# Designing a minibinder against a bacterial DUF2513 domain-containing protein

Target sequence: MKINQDYLKSLLNTFLESERPFAEIDDFQKMGLKIDDRFLFHMQILEDQKIIERFDKEQDIGLGYSIAGSGVFQWIGTPLRLTANGHEFTDALNKTEVWEFIKTEFKDASVGTLCRVGKEMLGAFAKKQIKKYLEE

Starting binder: GRRRKRYRVTFLIPPGFKPYVIVEAEDPDDSLDPDVLRRPGVRRLAPGVYIIPLEVFEEVKDRLDYTEVR

Here is the predicted structure of the unmutated complex.
């Protein structure tokens, strides 16, 4: 299964739409995301890249899913959050100029590459604002 | 001429992808020269902030007063 960039952005924005410091399965479903193999795949990659994590910092059941003997996976509903790295990545994807560039030039890039590229581009905006205020 | 435009550049060279350079003018009112802005692949991200293909940067870097970030 391959990374889908539009899907990834929707997943990440679900965390931002939550009014709580975490998101649960219902928050993703409210955003219209099915809890299926595609969801599981992207969530696992986001965790592998330290973009998301357990809100409670527990590791006993990971993201909170299991696969039943019938092949149907079950979600136990652990609270999840964006890490600081995840917030920076999500903010970068929400900048129109960054998003359009990534979709054109980094179409098949790994999540790790997208995160690095997005953060570098977002950093150029932040450095400029700070310099303006401090030098005037 | 009267005031030199100064830039900061950040190289973005991820393996397996076309390399780019982020070019940030120290003064946000400064822009790259129009002939550079018309080059293929050059994009403005914000006032005074550009992303350009590395090949374009290599062709024009001697005309820019810049420092490398990192």
């Amino acid at each position: 299964m391959k990374i889908n960039q539009d899907y990834l952005k929707s997943l990440l924005n679900t965390f931002l739409e939550s009014e709580r410091p975490f998101a649960e399965i219902d928050d993703f479903q409210k955003m219209g995301l099915k809890i299926d193999d595609r969801f599981l795949f992207h969530m696992q990659i986001l965790e592998d890249q330290k973009i998301i994590e357990r809100f409670d910092k527990e590791q006993d059941i990971g993201l909170g899913y299991s696969i039943a003997g019938s092949g149907v996976f079950q979600w136990i509903g652990t609270p999840l959050r964006l890490t600081a790295n995840g917030h920076e990545f999500t903010d970068a994807l929400n900048k129109t100029e960054v998003w359009e560039f990534i979709k054109t030039e980094f179409k098949d890039a790994s999540v790790g590459t997208l995160c690095r590229v997005g953060k570098e581009m977002l950093g150029a905006f932040a450095k400029k604002q700070i310099k303006k205020y401090l030098e005037e | 001429g009267r005031r030199r435009k100064r830039y900061r550049v950040t190289f973005l060279i991820p393996p397996g992808f076309k390399p780019y350079v982020i070019v940030e003018a120290e003064d946000p009112d400064d822009s790259l020269d129009p002939d550079v802005l018309r080059r293929p692949g050059v994009r403005r991200l914000a006032p005074g902030v550009y992303i350009i293909p590395l090949e374009v940067f290599e062709e024009v870097k001697d005309r820019l007063d810049y420092t490398e970030v990192r």

The site on this DUF2513 protein was mostly helical. It offered hydrophobic side chains (F101, V117, M121, F125), acids (E97, E105, E120), a lysine cluster (K127, K128, K131) and a loop bearing F106, D108 and A109. The 70-residue binder faced it with strands and loops. Below, residues numbered up to 70 are the binder's, and higher numbers are the target's.

Every structure and outcome was computed, and none was confirmed by experiment. Each trial was compared with the parent sequence, the best design up to that point.

## 1. R8E and E24L

R8, on strand 1, lay near the similarly charged K131, while E24, on strand 2, grazed A124, K127 and K128. The pair ranked better and entered the parent sequence. E8 formed a salt bridge with K127, L24 packed against A124, K127 and K128, and E26 gained a backbone hydrogen bond to K128. Relief of repulsion and added packing may both have helped.

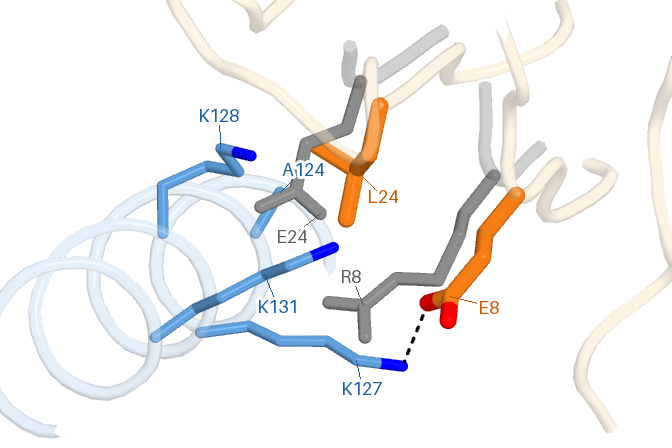
R8E and E24L, with old side chains gray, new ones orange, and target A124, K127, K128 and K131 blue. In every panel, a dashed line is a polar contact in that particular model; a bond that most other predictions lack is treated as absent in the text.

## 2. L12A

L12, on strand 1, rested against V117 and E120. Alanine gave a predicted loss and was dropped. The complex could not be modelled reliably, but a methyl group was probably too short to cover V117.

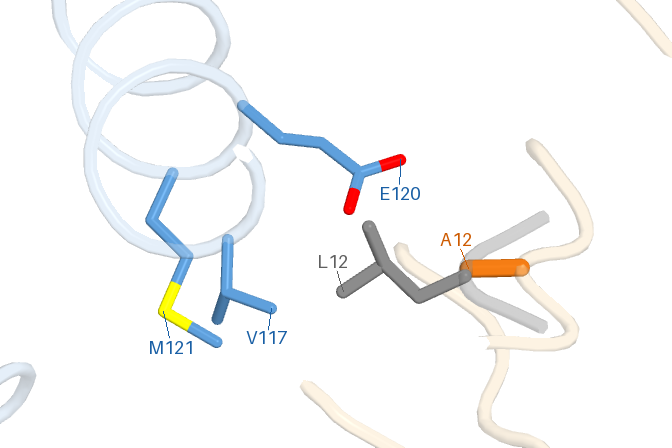
L12A beside target V117, E120 and M121.

## 3. E8R and L45F

E8 paired with K127, and L45, on strand 3, contacted E97 and F125. The calculation disfavored these mutations, and neither was kept. No dependable binding geometry emerged, so renewed repulsion and crowding by the ring remained only possible explanations.

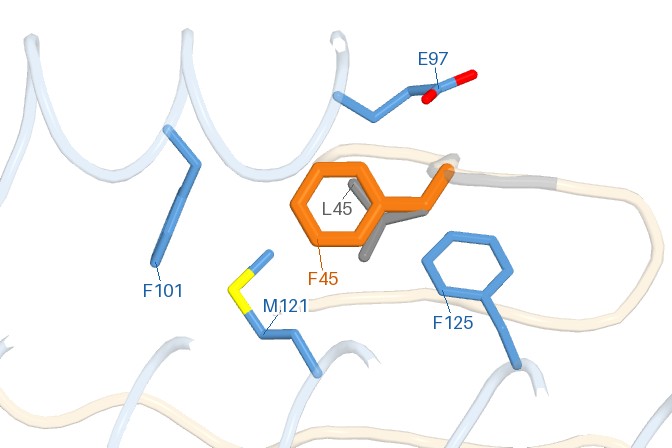
L45F among target E97, F101, M121 and F125.

## 4. T10D

T10, on strand 1, only brushed E120. The ranking was essentially unchanged, and threonine stayed. D10 placed a negative charge near E120, apparently too peripherally to matter much.

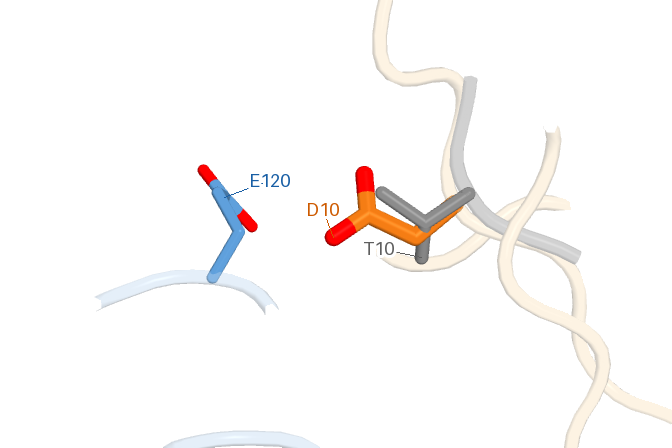
T10D near target E120.

## 5. L12E and A46V

L12 lay against V117 and E120, and A46, on strand 3, against F125. Predicted affinity was far lower, and the variant was discarded. Its placement was uncertain. A carboxylate between a hydrophobic residue and an acid is plausibly costly, although the bulkier V46 may have contributed.

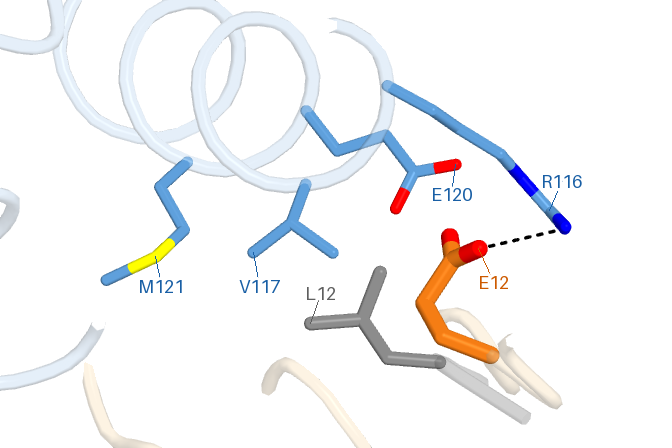
L12E with target R116, V117, E120 and M121.

## 6. P14V

The loop residue P14 contacted F106 and T113. Valine brought a large predicted gain and was carried forward. V14 packed against F106 alone, so the contacts did not explain the gain. Removing proline's backbone constraint may have let the loop settle more favorably.

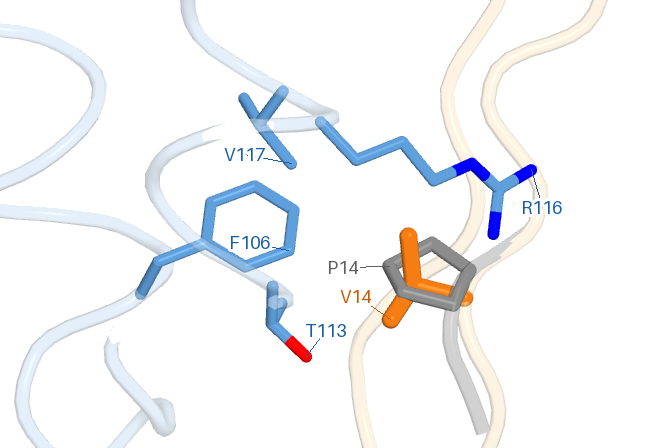
P14V near target F106, T113, R116 and V117.

## 7. F17A

In the same loop, F17 leaned on F106 and A109. Alanine ranked far worse and was rejected. A17 still reached F106 but not A109, and Y20 gained contact with F106 as V14 lost it. The ring seemed to help organize the loop in this parent sequence.

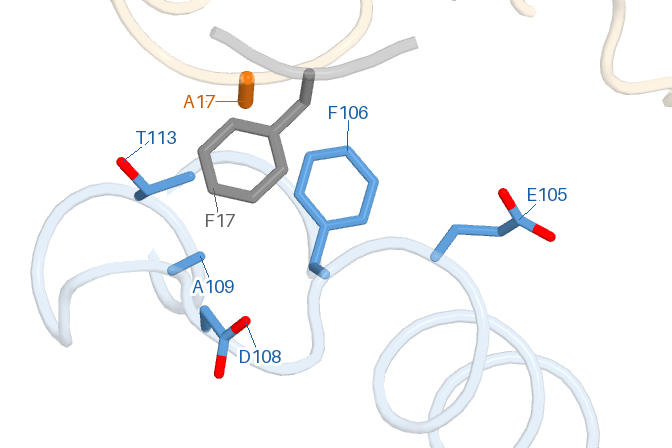
F17A beside target F106, D108 and A109.

## 8. E8L and K18R

E8 now formed salt bridges with K127 and K131, while the loop residue K18 skimmed E105. Predicted affinity hardly moved, and the parent sequence stood. L8 only grazed K131, R18 remained marginal, and E26 gained packing against K131. The salt bridges thus appeared dispensable, or their loss was offset.

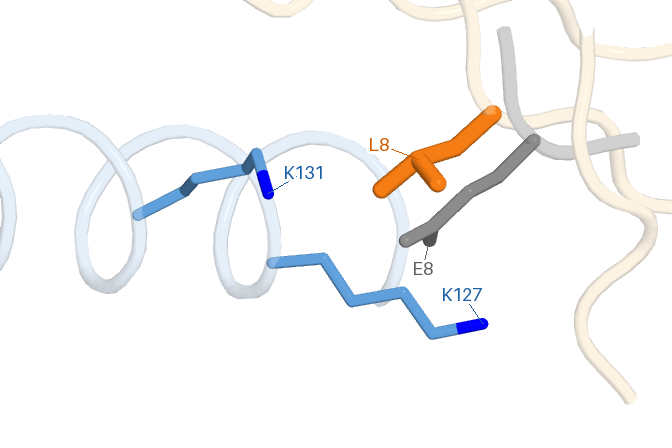
E8L facing target K127 and K131.

## 9. E8R, F17Y and L24E

E8 paired with K127 and K131, F17 contacted F106 and A109, and L24 covered A124 and K127. The combination was expected to reduce affinity and was set aside. R8 lost the salt bridges, and E24 retained only A124. Y17 preserved the ring's packing and added hydrogen bonds to the backbone of D108 and A109. The two reversions may have outweighed those bonds, but tyrosine was never tested alone.

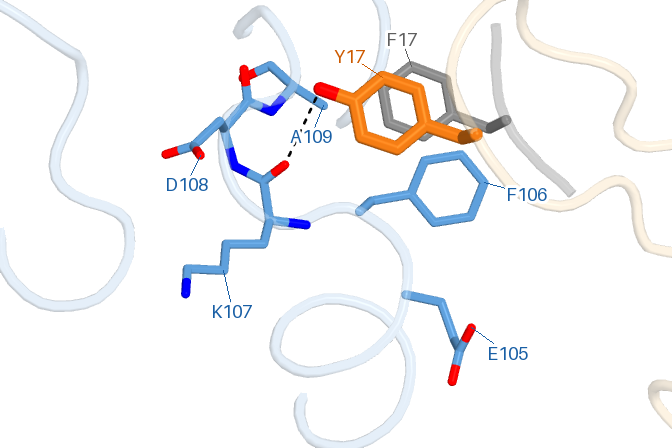
F17Y alongside target F106, D108 and A109.

## 10. L45H and R70K

L45 packed against E97, M121 and F125, whereas the terminal R70 had no stable partner. A large predicted loss ruled out the pair. H45 touched E97, F101 and F125 but not M121, and K70 remained free. Elsewhere, L12 lost V117, although F17, R43 and V49 gained contacts. A polar ring on a largely hydrophobic patch was the likelier cause.

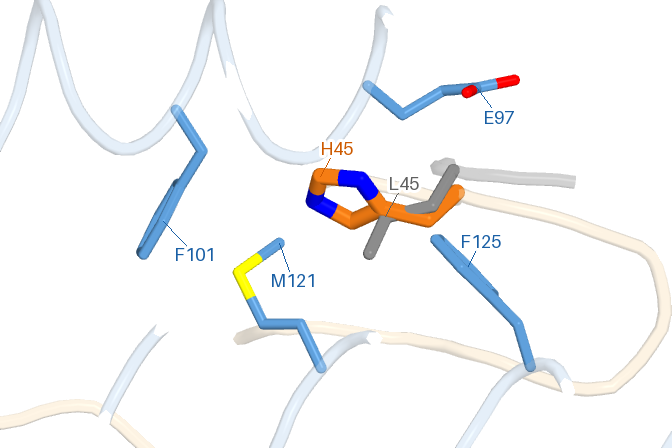
L45H among target E97, F101, M121 and F125.

## 11. V14A, F17M and E26P

V14 and F17 both met F106, with F17 also on A109, while the loop residue E26 lightly touched K128 and K131. This variant ranked far worse and was not kept. A14 left F106 and merely brushed T113 and R116, M17 contacted F106, D108 and A109, and P26 stayed marginal. Poorer packing around F106 or a backbone restricted by proline could have been responsible.

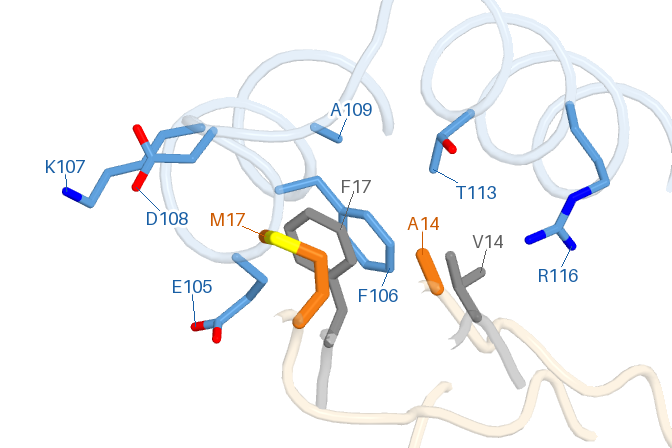
V14A and F17M near target F106, A109, T113 and R116.

## 12. P47Q, V49W and I51W

The loop residue P47 grazed K128. On strand 4, V49 packed against K128 and I51 against F101. The calculation strongly disfavored the mutations, leaving the parent sequence intact. No trustworthy arrangement was found, perhaps because two tryptophans overfilled the interface.

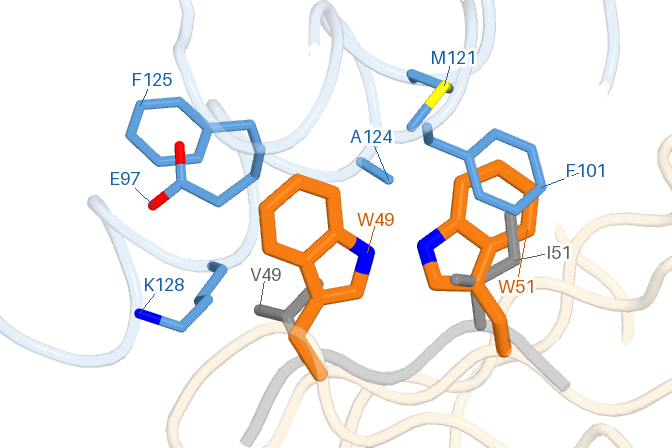
V49W and I51W opposite target F101, M121, F125 and K128.

## 13. L24F

L24 sat against A124 and K127. With phenylalanine, predicted affinity was lower, so leucine remained. F24 kept A124 but lost K127, suggesting that a flat ring fitted along the lysine's aliphatic stem less well than leucine did.

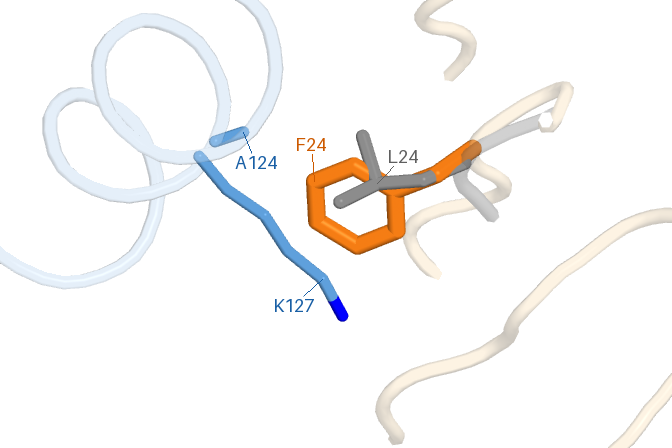
L24F beside target A124 and K127.

## 14. D29N, R43F and V49L

The loop residue D29 had no lasting target contact. R43, on strand 3, touched F101 and formed a salt bridge with E105, and V49 met K128. Together the mutations were expected to enhance affinity, and all joined the parent sequence.

F43 packed against F101 and E105, L49 reached A124 and F125, and N29 stayed free. A46 gained contact with K128, while L24 lost A124 and A25 lost a backbone hydrogen bond to K128. Better hydrophobic coverage probably outweighed the lost polar bonds, though no mutation was isolated.

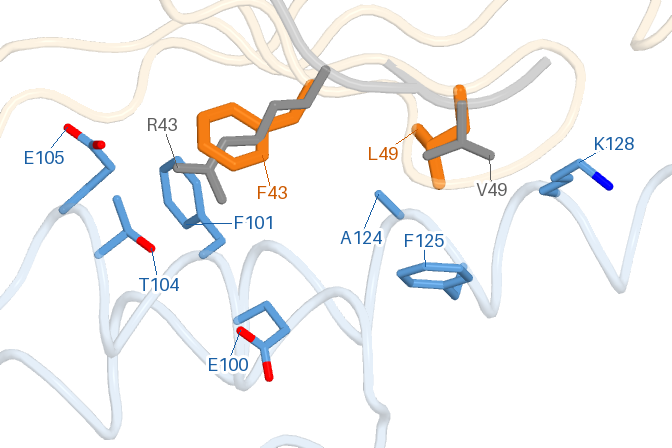
R43F and V49L with target F101, E105, A124 and F125.

## 15. F17A

F17 still rested on F106 and A109 in the updated parent sequence. Alanine ranked about the same and was not adopted. As in trial 7, A17 kept only F106, which Y20 gained and V14 lost. This time, however, V14 picked up T113 and E26 formed a salt bridge with K131, while L45 lost E97. The new contacts, or the packing added in trial 14, may have made the ring less important.

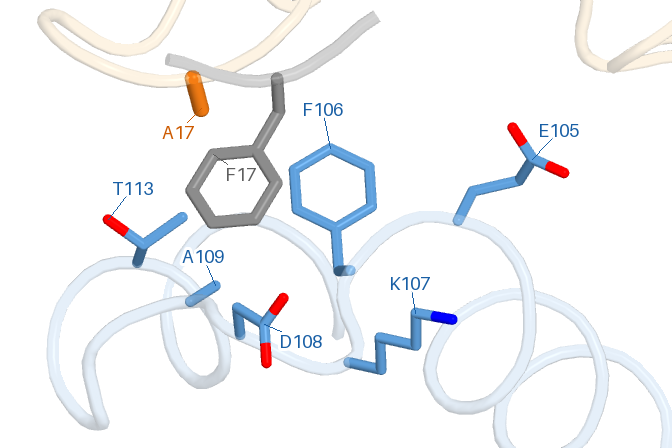
F17A near target F106, A109 and T113.

## 16. I52M and E59R

Neither I52, on strand 4, nor E59, on helix 2, consistently touched the target. The calculation was indifferent, and neither mutation was retained. The new side chains also lacked stable target contacts, which likely explained the result. F43 lost E105 and L45 lost E97 without evident cost.

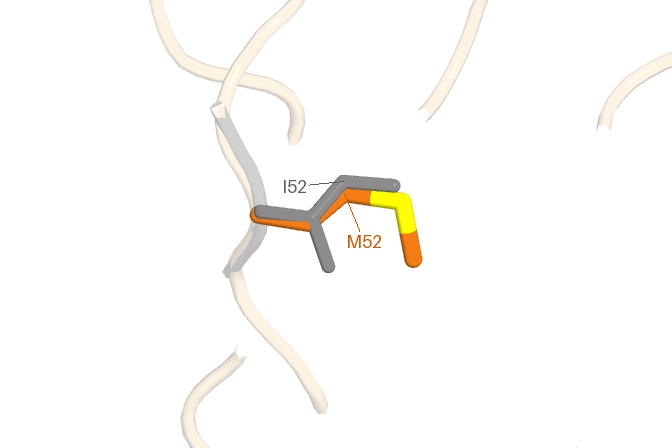
I52M, with no target residue close enough to be drawn.

## The final design

The best design came from trial 14 and ranked far better than the start. It carried R8E, P14V, E24L, D29N, R43F and V49L, and its interface was predicted with confidence.

Final sequence: GRRRKRYEVTFLIVPGFKPYVIVLAEDPNDSLDPDVLRRPGVFRLAPGLYIIPLEVFEEVKDRLDYTEVR

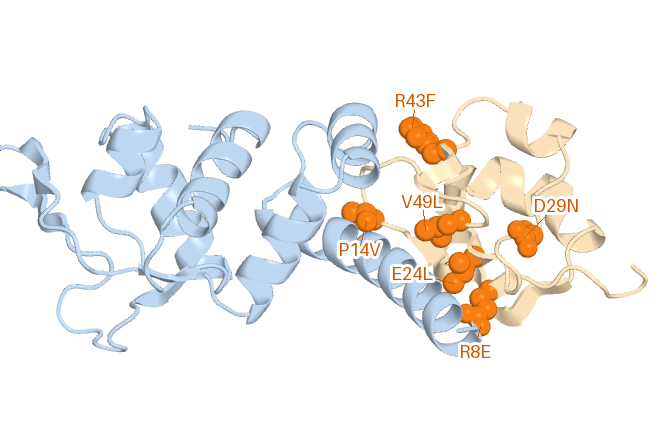
The final complex, with the target pale blue, the binder pale orange and the mutated side chains as orange spheres.

## What the target wanted

The predictions favored a broad hydrophobic face: L12 on V117, I22 and L45 on M121, L45 and L49 on F125, and Y20, F43 and I51 around F101. Hydrogen bonds from Y20 to E105 and from the I13 backbone to R116 accompanied this packing.

Near F106, valine was strongly favored over proline at 14, while the value of an aromatic ring at 17 depended on the remaining sequence. Beside the lysines, leucine suited position 24, and glutamate or leucine suited position 8.

The calculation disfavored shortening L12 to alanine or enlarging L24 to phenylalanine. Combinations containing glutamate at 12, arginine at 8, histidine or phenylalanine at 45, or tryptophans at 49 and 51 also ranked worse, although their individual costs remained unresolved.